# Mutations in a minibinder against a Comamonadaceae PH domain-containing protein

The starting design was a 94-residue helical minibinder, modelled against a PH domain-containing protein from Comamonadaceae, possibly a single domain of it. All structures and outcomes here were predicted, and real binding may differ.

Target: MSHERTTPDTSQDWMDAMELLLGQLAFVLECEGRGFTVAKLRRWSQLCTERMEETGSVPPAVVLQLRRMADGVAP

Starting design: SEEELTEGLRQILKTYAPDLSDKKKEKLLKEIMKIINENPDYLEMAIKIGRAIADEIPDDDAAVMAFLTILLVVMMPLAGNPLWKNVVKALTAN

Backbone model:
Amino acid sequence: MSHERTTPDTSQDWMDAMELLLGQLAFVLECEGRGFTVAKLRRWSQLCTERMEETGSVPPAVVLQLRRMADGVAP
Amino acid sequence: SEEELTEGLRQILKTYAPDLSDKKKEKLLKEIMKIINENPDYLEMAIKIGRAIADEIPDDDAAVMAFLTILLVVMMPLAGNPLWKNVVKALTAN
Repeated sequence: MSHERTTPDTSQDWMDAMELLLGQLAFVLECEGRGFTVAKLRRWSQLCTERMEETGSVPPAVVLQLRRMADGVAP
Repeated sequence: SEEELTEGLRQILKTYAPDLSDKKKEKLLKEIMKIINENPDYLEMAIKIGRAIADEIPDDDAAVMAFLTILLVVMMPLAGNPLWKNVVKALTAN
């Protein structure tokens, strides 16, 4: 039986998948003592969104979605 | 393409893990591409990438920044979002 890759279907689906993934990853990597924290996730999101806005190469909708994902994981 | 994704990830490592030697960067890139290709489950793929990066990048802040940026850039094309190249350009410029 062939095993097919699990992929989100649309741009909305990838946003939901990424949010869920980040939440689960924070737990796993924190348990392994790798320094992954909510504060670092928030800082990463801030730096990424600032750079995307400054360069103008990323549509604003994508920048807002990254902010929403980070807020969902790291309120 | 796989070649374009690899180059994007190389630029991310150059930007966020500059103290890692070029030899170690290339070894880590090959490992990450192998993980992407061998792990169709997103959670397992992401955990393995995170472990590979954490094992090679001793500065926790650099490791977390590199990991999260790589994960974002990997997830977009896997989900069929073509804007990942724009994100790489934005996050590795300068």

Binder helix 3 lay along target L21, Q24, L25 and V28. Helix 4 covered a hydrophobic surface including target W14, M18, F36 and W44, and helix 5 reached target C48, M52 and V58. Salt bridges joined binder R51 to target E32 and binder D61 to target K40. Each mutant was made from the best design so far and compared with it.

## A46I, L78V and N94D

This mutant was inferior by the score. In binder helix 3, I46 met target L21 and L25 as alanine had, gaining no partner for its bulk. V78 only grazed target R5, which leucine had packed against, and position 94 stayed out of contact. Binder L91 also lost target M52. Reduced packing may have outweighed new contacts with target R34.

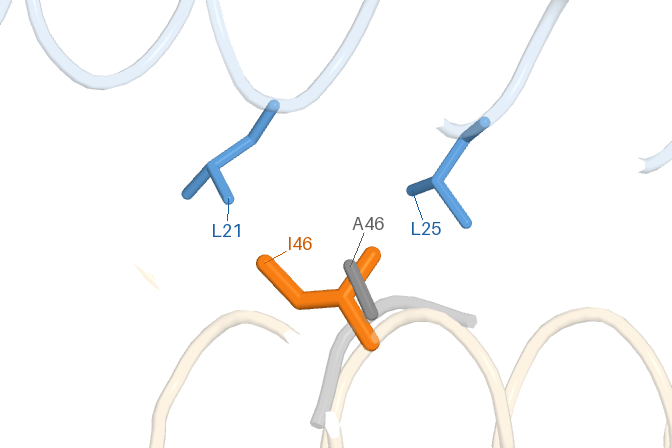
A46I beside target L21 and L25, with the old side chain gray, the new one orange and target residues blue. Each close-up shows one of several predicted models, with close polar atoms joined by dashes; some don't hold up in repeat predictions, and the text doesn't count them.

## N37E, D55N and M75I

These mutations left the prediction about level and were not kept. In binder helix 4, I75 preserved methionine's packing on target M18 and L21, suggesting that either hydrophobic side chain could serve. Binder positions 37 and 55 had only brushed the target, so little was at stake there.

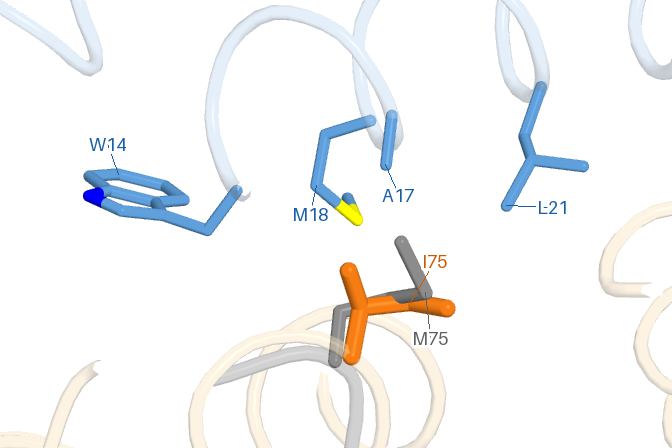
M75I with target W14, A17, M18 and L21.

## Y42H, A79S and L91Y

The calculation strongly disfavored this mutant, which could not be placed reliably on the target. Binder Y42 had hydrogen-bonded to the backbone of target T6, A79 had rested on target W14, and L91 had packed against target C48 and M52. Added polarity at 79 or bulk at 91 may have disturbed nonpolar contacts, but the causes could not be separated.

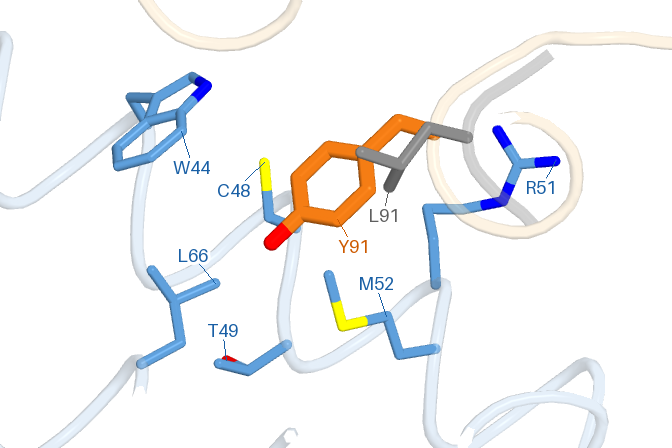
L91Y laid onto the earlier design's pose, near target W44, C48, R51 and M52.

## Y42D

Alone, Y42D was computed to be roughly neutral and was not retained. Aspartate gave up the hydrogen bond to target T6 and the packing on T7 and P8, and lay only loosely near target A17 and L21. The tyrosine's hold on the target's N-terminal segment was apparently dispensable.

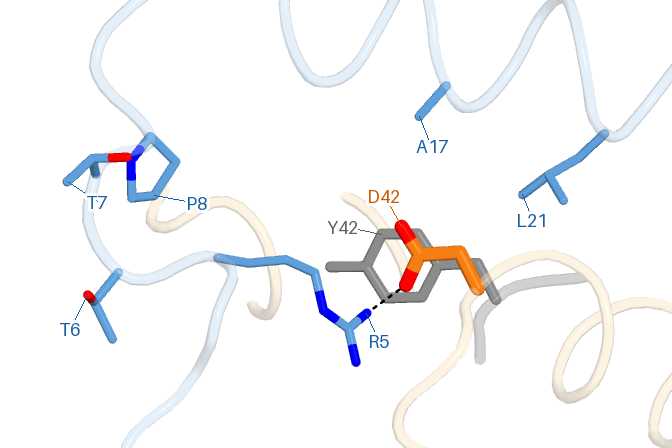
Y42D with target R5, T6, T7, P8, A17 and L21.

## I47E, M65L and L78Q

This combination came out behind in the prediction. Binder I47 had packed on target V28, whereas glutamate, a poor match for a nonpolar patch, hardly reached it. L65 kept methionine's contact with target W44, but Q78 lost target R5, and binder L91 lost target M52. New contacts with target R34 evidently did not compensate.

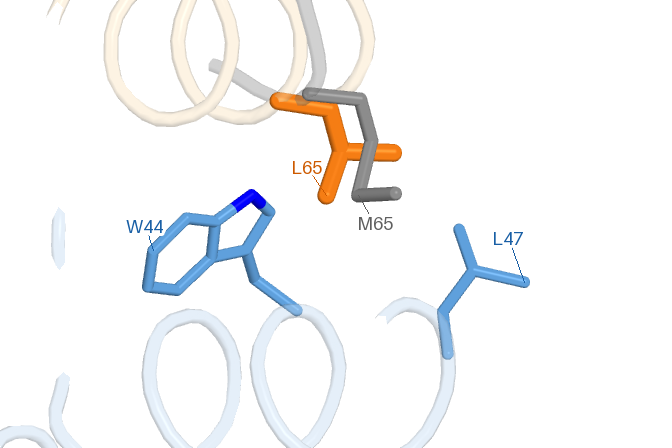
M65L against target W44 and L47.

## M65A, N81G and N94D

These mutations were expected to hurt badly, and no dependable binding mode emerged. Binder M65 had covered target W44, which alanine was probably too short to do. The loop residues N81 and N94 had made little or no contact, although glycine could have loosened the loop leading into helix 5.

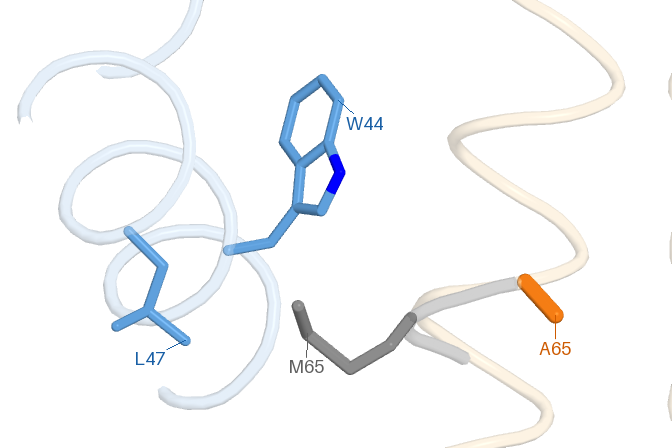
M65A laid onto the earlier design's pose, beside target W44 and L47.

## L43R, M65R and A79E

The mutant was far inferior by the score, and its position on the target was uncertain. Binder L43 had packed on target L21, Q24 and L25, M65 on target W44, and A79 on target W14. All three became charged, and the cost of shielding charges from water against these largely nonpolar surfaces was a plausible cause.

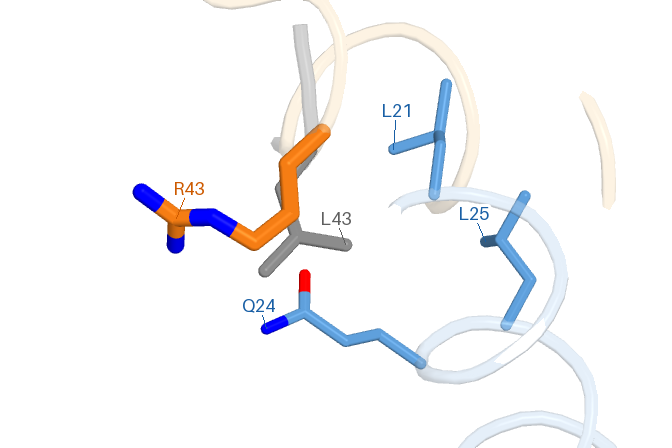
L43R laid onto the earlier design's pose, facing target L21, Q24 and L25.

## R51K, N81K and N86L

This set was computed to be highly unfavorable and yielded no trustworthy complex. Binder N86 had hydrogen-bonded to the backbone of target S57, which a leucine side chain cannot do. Lysine kept the charge of binder R51 but may have paired less well with target E32, while K81 added a charge near target W14.

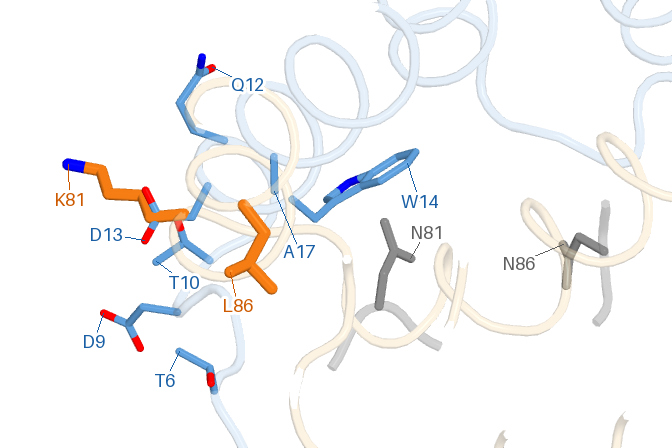
N86L and N81K laid onto the earlier design's pose, with target residues including T10, D13 and W14.

## D41E

D41E came out far behind, and the model no longer settled on a credible placement. The aspartate, in the loop before binder helix 3, had only skimmed target T6, so contacts did not explain the result. Aspartate often stabilizes the start of a helix, and glutamate may have done this less well.

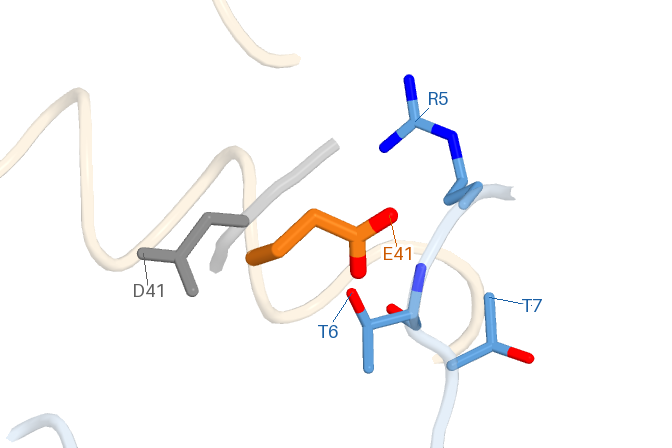
D41E laid onto the earlier design's pose, near target R5, T6 and T7.

## I36G, N37V and L68P

The calculation disfavored this mutant and left its pose in doubt. Binder L68 had sat among target F36, L41 and W44. Proline would fill less of that space and probably distort helix 4. Binder I36 and N37 had lain by target R5, the former making a backbone hydrogen bond, and their replacement may also have contributed.

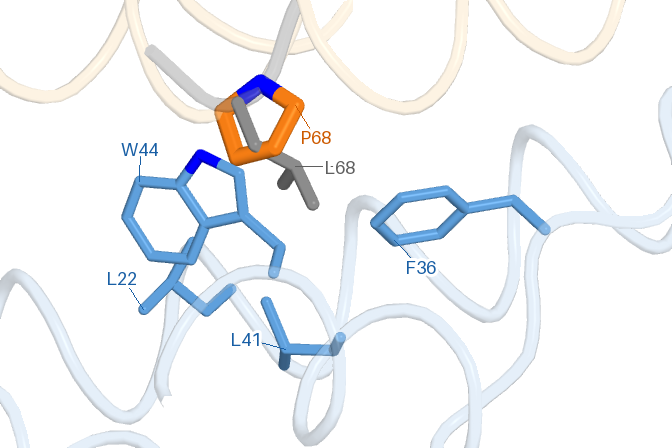
L68P with target L22, F36, L41 and W44.

## G50Y

G50Y was expected to help and became the best design so far. Glycine in binder helix 3 had made no lasting contact. Tyrosine packed against target L29 and F36 and hydrogen-bonded to the backbone of target R34, while binder D60 gained contact with target G35. The ring appeared to fill unused hydrophobic space, with its hydroxyl suited to the adjoining loop.

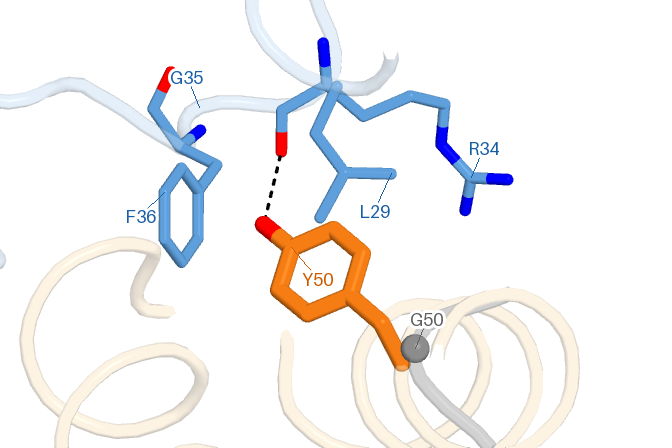
G50Y with target L29, R34, G35 and F36.

## Y42D, A46G and L72M

Added to G50Y, these mutations came out ahead, and all were carried forward. In binder helix 4, M72 kept the contacts that leucine by then made with target W14, W44 and L66, and also reached target M52. D42 touched target L21 as tyrosine had in the parent, while G46 largely withdrew from target L21 and L25. Binder Y50 and F67 gained packing on target R34 and L29, respectively. Methionine's flexible reach was a plausible benefit, though it was not tested alone.

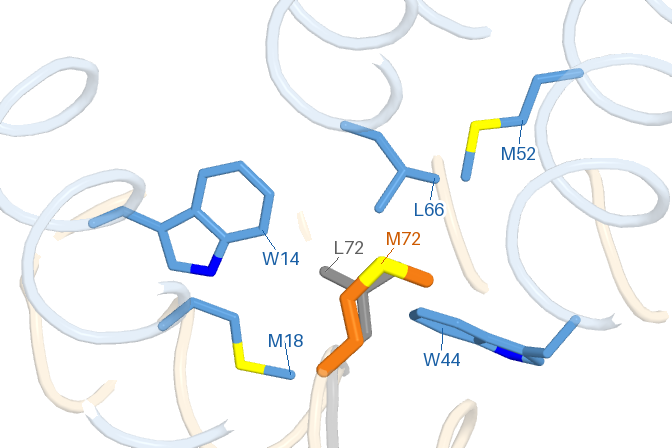
L72M among target W14, M18, W44, M52 and L66.

## L91Y

On its own, L91Y was computed to be unfavorable and was set aside. Leucine in binder helix 5 had packed on target C48, R51 and M52. Tyrosine packed on target W44 and C48 and hydrogen-bonded to their backbone, but left R51 and M52. Binder M72 also lost target M52, and L71 lost target L21. The new hydrogen bonds seemingly did not repay the lost packing.

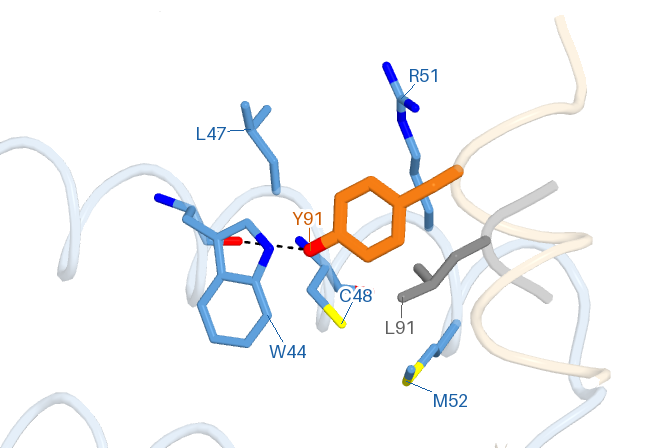
L91Y with target W44, L47, C48, R51 and M52.

## M65F, L91Y and A93P

This mutant was superior by the score and became the best design so far. Binder F65 retained methionine's contacts with target W44 and L47 and extended to K40 and R43, whose long aliphatic stems can support an aromatic ring. Y91 packed only on target R51, and P93 had no persistent contact. Because L91Y alone had hurt, the gain presumably arose from M65F, A93P or the combination, with the broader packing of F65 the most visible candidate.

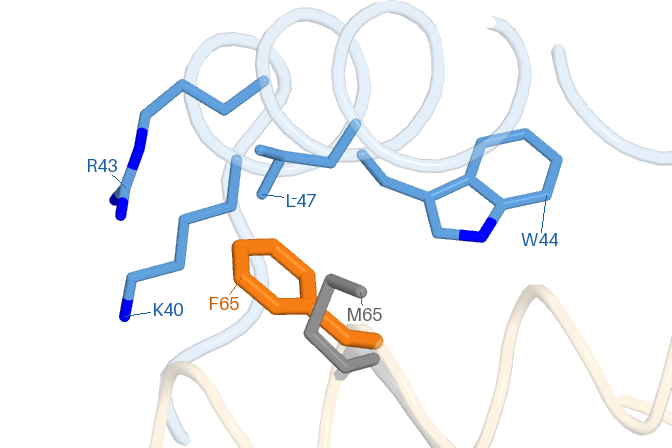
M65F against target K40, R43, W44 and L47.

## L43H, R51K and A54R

These mutations were strongly disfavored by the calculation. Binder H43 kept only target L25 of leucine's three partners, losing L21 and Q24. K51 lost the salt bridge to target E32. Binder R54 packed on target R34 and hydrogen-bonded to its backbone, but also brought like charges together. The losses along helix 3 probably dominated.

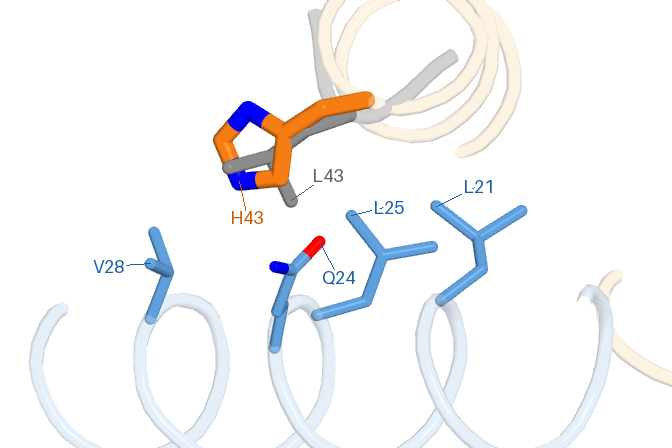
L43H with target L21, Q24, L25 and V28.

## D42Y, L43F and L68F

The mutant came out far behind in the prediction. Binder Y42 still touched target L21, and F43 added target V28 to leucine's contacts. F68 gained target L22 but lost F36. Elsewhere, binder F65, L71 and M72 lost target K40, M18 and M52, respectively. Despite some new contacts, the larger rings may have pushed helix 4 out of its close fit.

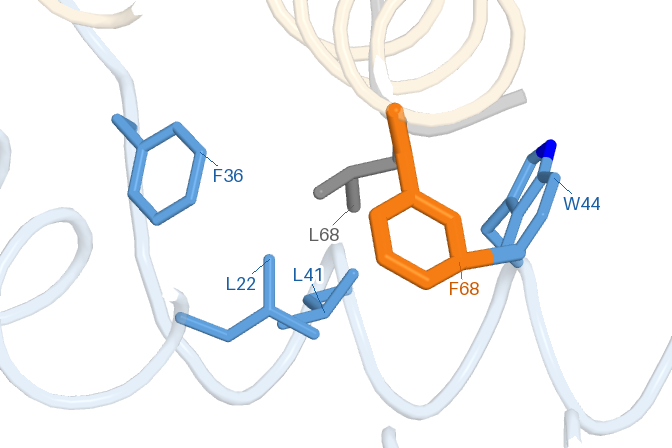
L68F with target L22, F36, L41 and W44.

## The final design

The best design overall carried Y42D, A46G, G50Y, M65F, L72M, L91Y and A93P. It was far superior to the start by the score, and its interface was predicted with confidence.

Final design: SEEELTEGLRQILKTYAPDLSDKKKEKLLKEIMKIINENPDDLEMGIKIYRAIADEIPDDDAAVFAFLTILMVVMMPLAGNPLWKNVVKAYTPN

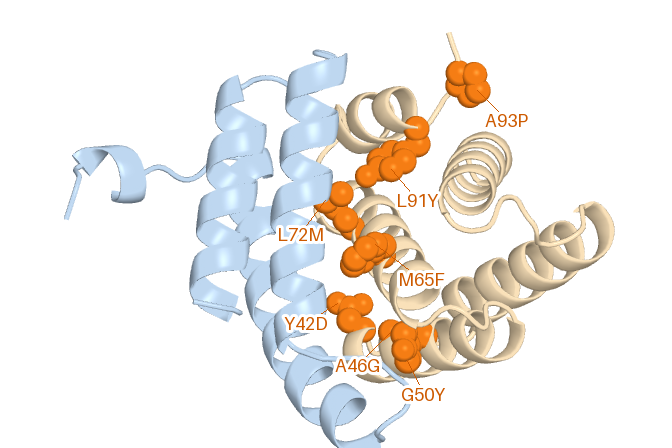
The final complex, with the target pale blue, the binder pale orange and the mutated side chains as orange spheres.

## What the predictions favored

The predictions favored close hydrophobic coverage of the target's helices. Binder L43 and I47 covered the stretch from target L21 to L29, while binder F67, L68, L71, M72 and M75 met the surface formed by target W14, M18, L21, L25, F36 and W44. The clearest single gain was tyrosine at binder position 50, which joined packing on target L29 and F36 to a hydrogen bond with the loop backbone. Phenylalanine at 65, over target W44, and methionine at 72, reaching target M52, also belonged to favored mutants, though neither was isolated.

Around this core, the favored designs kept binder R51 paired with target E32, D61 with target K40, and N86 with the backbone of target S57. Aspartate was preferred to glutamate at binder position 41, whereas position 42 accepted tyrosine or aspartate.

Disfavored mutants carried charges at binder positions 43, 47, 65 or 79, alanine at 65, proline at 68, or bulky rings at 43 and 68, although these mutations always came with others. Tyrosine at 91 was unfavorable alone, despite its place in the final design. Extra contacts tended not to help when existing packing was lost in exchange.